Minibinder variants against a glycoside hydrolase family 3 protein

The target is a glycoside hydrolase family 3 C-terminal domain-containing protein from Streptomycetaceae.

Target sequence: MPDRDPHAVVLLTNRTSSRISTSGGPALPLRDALRVYTEHLDIGVAARYATVVSDLADADVALLRLPEEHADAELDRIVDIAASVPTVAVIDLYRPAAVADLVGYCAALLGTRGADDEGVLDVVFGRYAPAGRLVDALPADAEPLFETGHGLSY

Starting minibinder, 76 residues: ATALEEAEELRRYFKAGGLSDAELAEIRDRIVGLFKYMNRQGELSPSDREAKDIASELNNEVMAVIFRRQAAAKKR

All structures and binding effects here are computed predictions that would need confirming by experiment.

1. The predicted effect of K36Y on binding is strongly negative relative to the starting design. K36, on binder helix 2, rests against target D76 and forms a salt bridge with target D80. With tyrosine there, the binder cannot be placed reliably on the target. The likely cost is the loss of a positive charge beside two acidic residues.

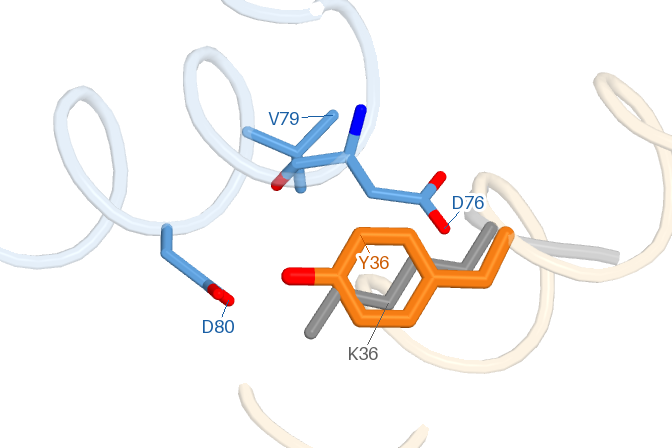
K36Y overlaid on the earlier pose near target D76, V79 and D80, with the old side chain gray, the new one orange and target residues blue. The close-ups each come from a single predicted structure, whose polar contacts are dashed; the text goes by what most predictions agree on, which may be fewer bonds.

2. The Q70D mutant looks like a large step backward in predicted binding. Q70, on binder helix 3, only grazes target R19, yet the variant has no dependable binding pose. An aspartate near an arginine might seem attractive, and the faint original contact does not explain the loss.

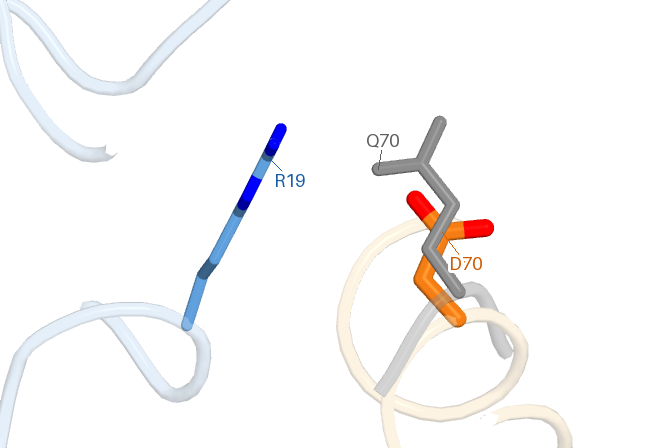
Q70D overlaid on the earlier pose, beside target R19.

3. If K52L goes ahead, the best design so far is expected to remain by far the better binder. K52, on binder helix 3, makes marginal contact with target A100, and the leucine variant's placement is uncertain. Removing a positive charge near target D101 may contribute.

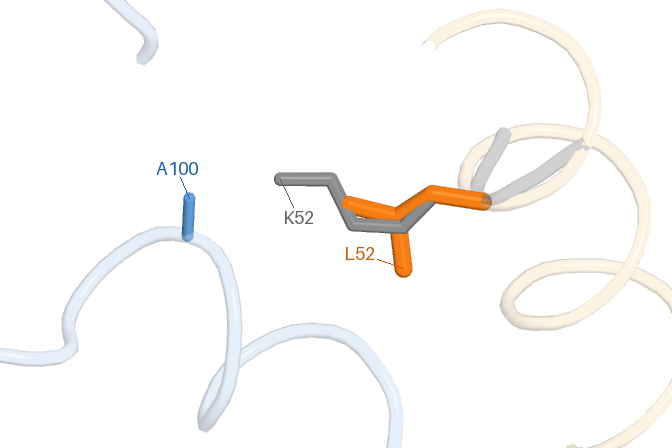
K52L overlaid on the earlier pose, beside target A100.

4. S56N is predicted to destabilize the complex severely. S56, on binder helix 3, sits against target G104, whereas the asparagine variant finds no convincing fit. Glycine lets a partner come very close to its backbone, so there may be room for serine but not for a larger amide.

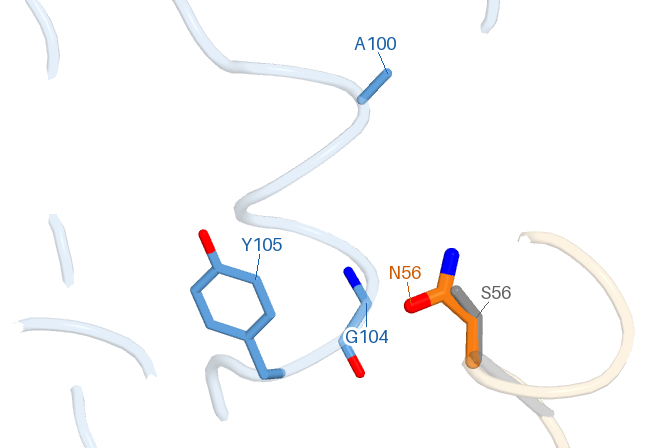
S56N overlaid on the earlier pose, with target A100, G104 and Y105.

5. The computed effect of A25D with N59F on binding is strongly negative. A25, on binder helix 2, has no lasting contact with the target, while N59, on helix 3, brushes target G104 and Y105. No reliable complex emerges. The ring could be too bulky or the new charge unfavorable, but the two mutations cannot be judged separately.

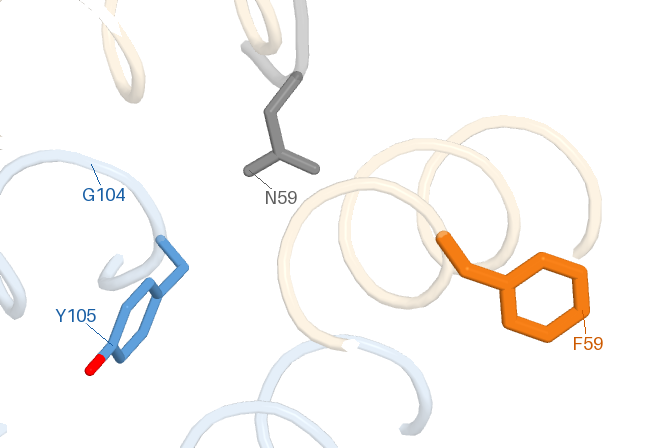
N59F overlaid on the earlier pose, with target G104 and Y105.

6. The R68A mutant looks like an improvement in predicted binding. This position on binder helix 3 lies at the edge of the interface, just reaching target S18 both before and after, so the contacts do not explain the gain. One possibility is that it helps to remove a long, positive side chain from the neighborhood of target R19. R68A is carried forward.

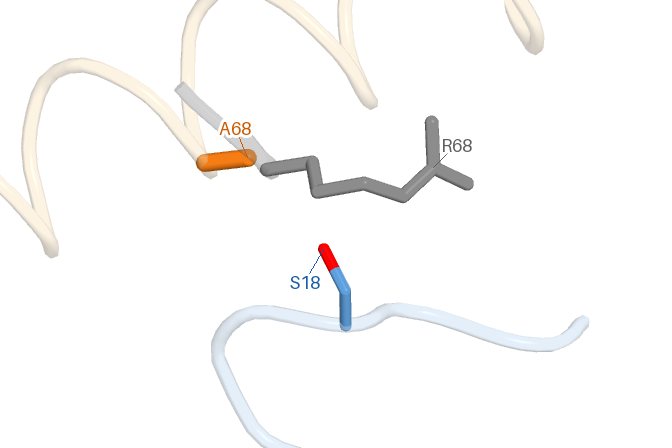
R68A beside target S18.

7. If F35Y and N60S go ahead, the best design so far is predicted to stay well in front. F35, on binder helix 2, nestles against target V79 and Y105, and N60, on helix 3, lightly contacts target R15. The variant has no trustworthy pose. A hydroxyl may be costly to bury in that nonpolar patch, or serine may be too short to reach the target loop. The pairing leaves the cause open.

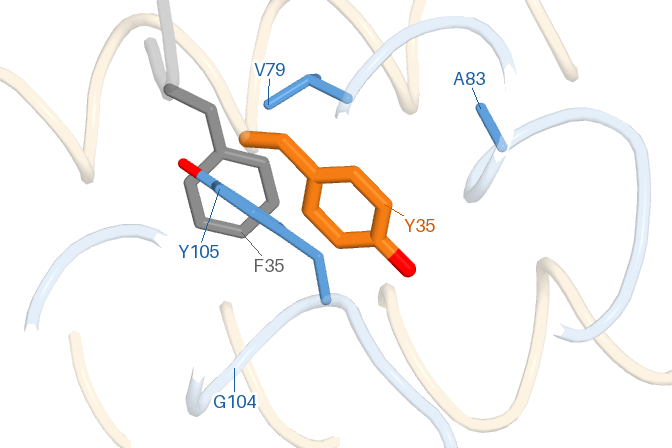
F35Y with target V79, A83, G104 and Y105.

8. The modelled outcome of N39W with K52Y is a far less stable complex. In the best design so far, N39 on binder helix 2 lies against target L75 and hydrogen-bonds to target D76 and Y105, while binder K52 forms a salt bridge with target D101. With both replaced by large aromatics, the binder's placement becomes uncertain. Lost polar pairing or crowding at either site could be responsible.

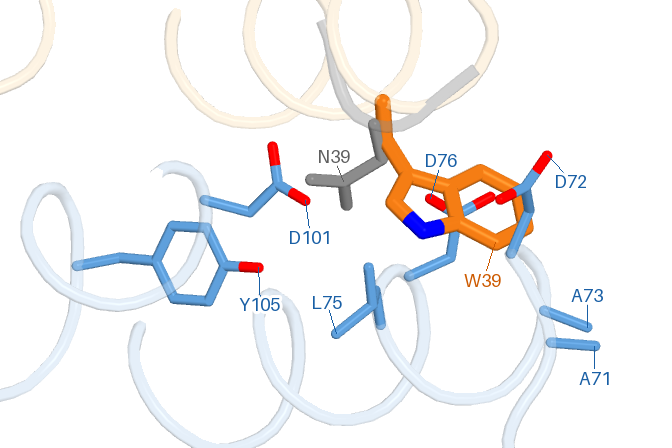
N39W overlaid on the earlier pose, among target residues including D72, L75, D76, D101 and Y105.

9. The predicted effect of R28K with N39F on binding is strongly negative. R28, on binder helix 2, leans on target A83, and lysine keeps its charge. Phenylalanine at binder position 39 is the more drastic change, since it cannot make asparagine's hydrogen bonds to target D76 and Y105. No credible pose results, though this variant alone cannot assign the blame.

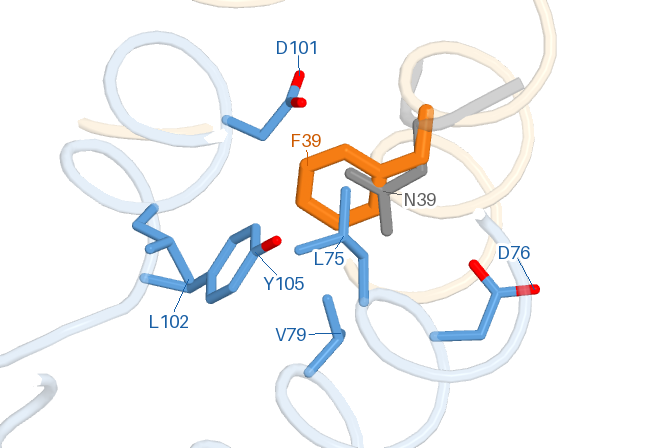
N39F overlaid on the earlier pose, among target residues including L75, D76, V79 and Y105.

10. The R28D mutant looks like a major step backward in predicted binding. The long arginine reaches target A83, whereas the aspartate variant cannot be docked with any certainty. Aspartate is probably too short for that contact, and it brings negative charge toward a target helix that already carries D76 and D80.

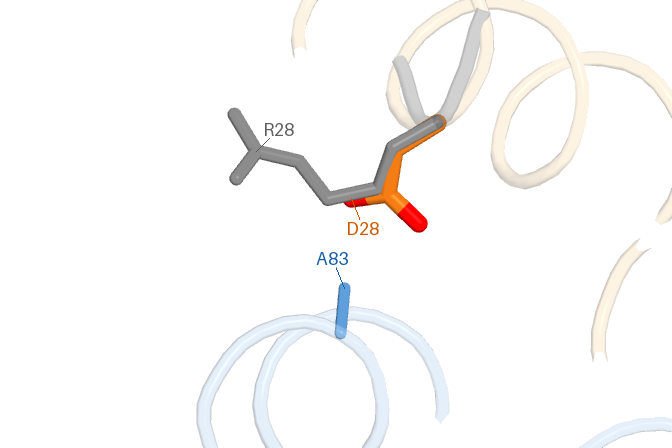
R28D overlaid on the earlier pose, beside target A83.

11. If N59L and F67M go ahead, the best design so far is predicted to be outperformed. Both lie on binder helix 3. L59 settles against target A83, where N59 only skimmed target G104 and Y105. M67 keeps the contact with target R19 but gives up those F67 made with target S84, V85 and P86. Elsewhere, binder S56 gains a hydrogen bond to the backbone of target G104, and binder M63 meets target R19. The salt bridge from binder K52 to target D101 disappears, as do binder Q70's hydrogen bond to target R19 and binder K74's close approach to that same arginine. Leucine against alanine is a plausible nonpolar gain, although this comparison does not isolate it. Both mutations are carried forward.

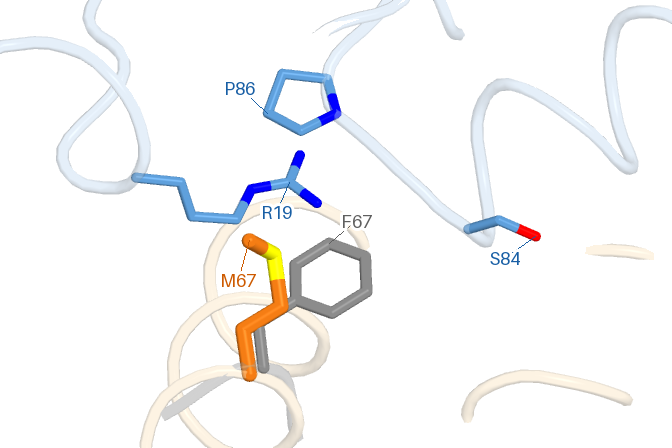
F67M with target R19, S84 and P86, the previous binder overlaid on the new pose.

12. The computed outcome of M67F is a more stable complex. The restored phenylalanine contacts target R19, S84, V85 and P86, where methionine reached only R19. A broad, rigid ring probably covers this surface better than a flexible chain. The gain comes even though binder M63 loses target R19 and binder K74 moves near the like charges of target R19 and R35. F67 is kept. Because this design differs from variant 6 only by N59L, the leucine can now be credited with a predicted benefit of its own.

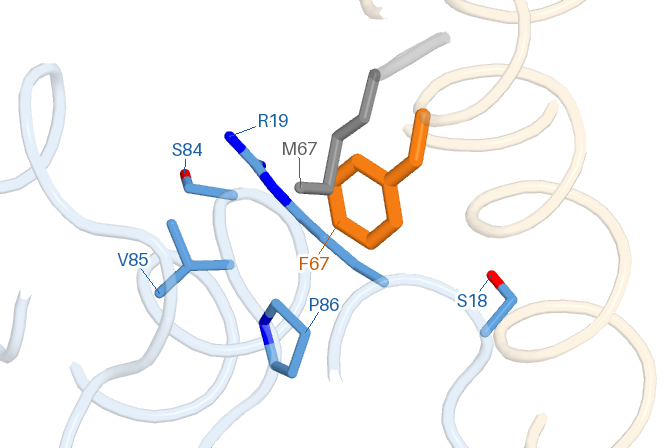
M67F with target S18, R19, S84, V85 and P86.

13. The effect of K36L on binding is predicted to be strongly negative. Binder K36 lies along target D76 and V79 and pairs with target D80. Leucine could offer nonpolar contact but no salt bridge, and the variant lacks a well-defined pose. As with tyrosine, the missing charge is the likely reason.

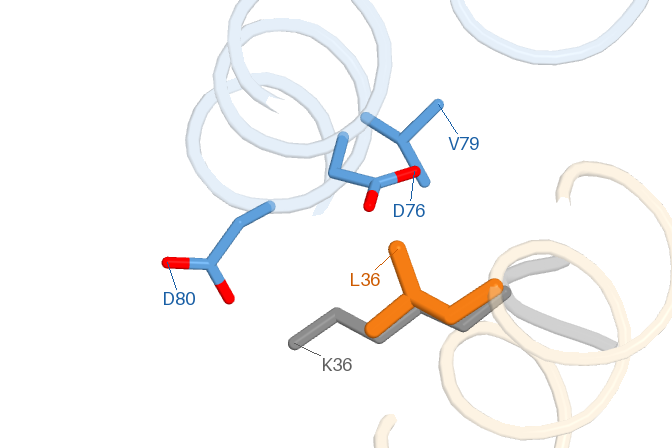
K36L with target D76, V79 and D80.

14. Honestly, the A1M mutant looks like a wash for predicted binding. Neither alanine nor methionine makes a persistent target contact from the loop at the binder's N-terminus, which fits the neutral result. The mutation is not kept.

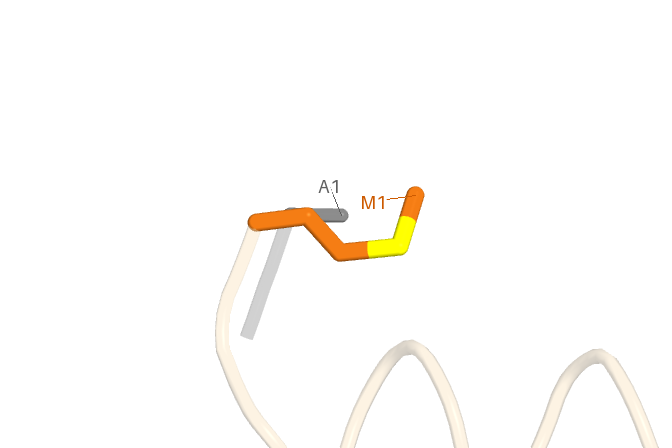
A1M, with no target residue close enough to be drawn.

15. If N39D goes ahead, the best design so far is expected to remain much the stronger binder. Binder N39 touches target L75 and hydrogen-bonds to target D76, but the aspartate variant has no reliable placement. Aspartate is nearly the same size, so bulk is an unlikely cause. More probably, replacing a hydrogen-bond donor with a negative charge turns attraction to target D76 into repulsion.

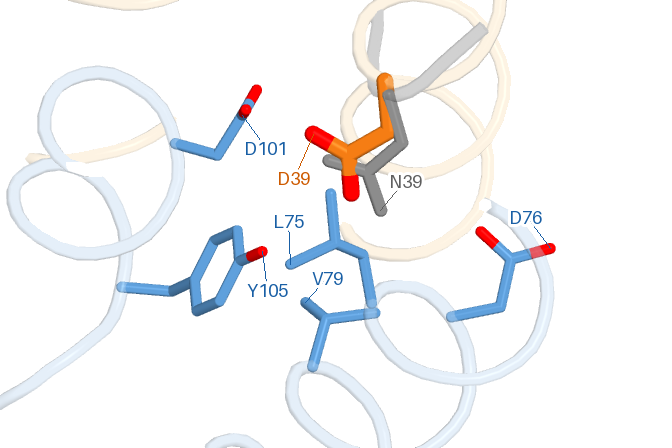
N39D overlaid on the earlier pose, with target L75, D76, V79, D101 and Y105.

16. N39F alone is predicted to destabilize the complex greatly. The ring might suit target L75, but it cannot donate a hydrogen bond to target D76 and may crowd the site. No convincing pose is found. This suggests that N39F could account for the loss in variant 9, while the effect of R28K stays unknown.

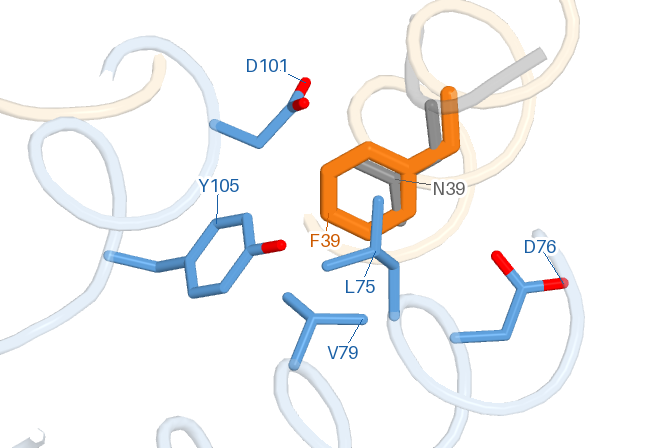
N39F overlaid on the earlier pose, with target L75, D76, V79, D101 and Y105.

17. The modelled effect of K36W on binding is strongly negative. Tryptophan puts a bulky, neutral ring where lysine fits against target D76 and V79 and bridges to target D80, and the binder's position becomes uncertain. Similar losses with aromatic and aliphatic replacements point to a need for the charge.

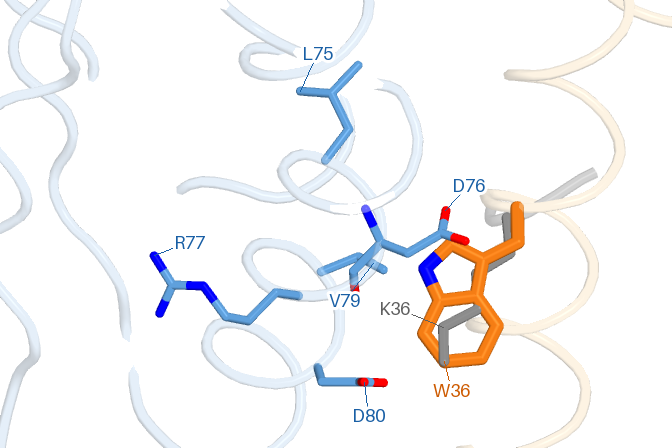
K36W overlaid on the earlier pose, with target L75, D76, R77, V79 and D80.

18. The double mutant R28E with K36I looks like a large step backward in predicted binding. It replaces the arginine that meets target A83 and the lysine that pairs with target D80, and yields no dependable complex. Neither mutation is isolated, but the result agrees with earlier losses at both positions: binder helix 2 seems to need positive charge opposite this acidic target helix.

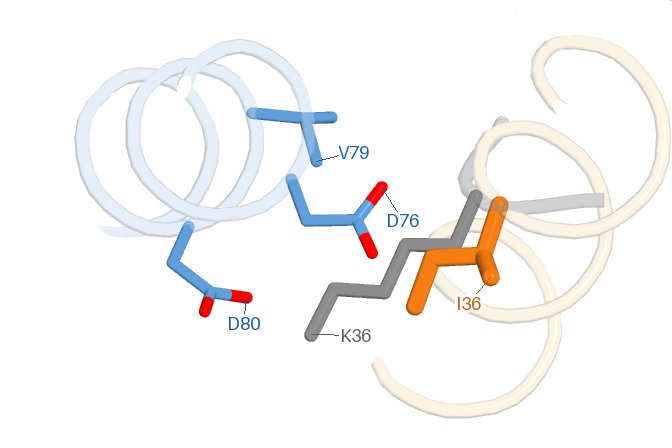
K36I overlaid on the earlier pose, with target D76, V79 and D80.

The best design overall is variant 12, which carries N59L and R68A. It is predicted to bind far better than the starting design, and its interface is modelled with confidence.

Final sequence: ATALEEAEELRRYFKAGGLSDAELAEIRDRIVGLFKYMNRQGELSPSDREAKDIASELLNEVMAVIFARQAAAKKR

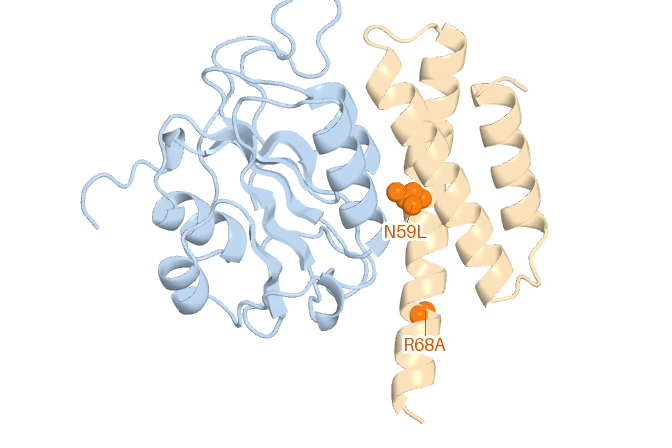
The whole final complex, with the target pale blue, the binder pale orange and the changed side chains, L59 and A68, as orange spheres.

On binder helix 2, the predictions favor positive charges and hydrogen-bond donors facing the target's acidic helix: K36 for target D80, and N39 and R40 for target D76. Beside them, binder R28 reaches target A83 and binder F35 covers target V79, G104 and Y105.

On binder helix 3, they favor a small, polar S56 that hydrogen-bonds to target R15 and the backbone of target G104, a nonpolar leucine at 59, an aromatic F67 against target R19 and S84 to P86, and alanine over arginine at 68. Binder K52 and N60 hydrogen-bond to the target backbone at A100 and T16, respectively, and binder M63 rests on target A83. The case for binder R40 and M63 comes from contacts alone, and F35 and N60 are tested only together.

The predictions argue against hydrophobic replacements for binder K36 or K52, acidic residues at 28, 39 or 70, aromatic rings at 39, and added bulk at 56. Nonpolar contact appears to help on helix 3, provided the charged and polar pairings of helix 2 stay intact.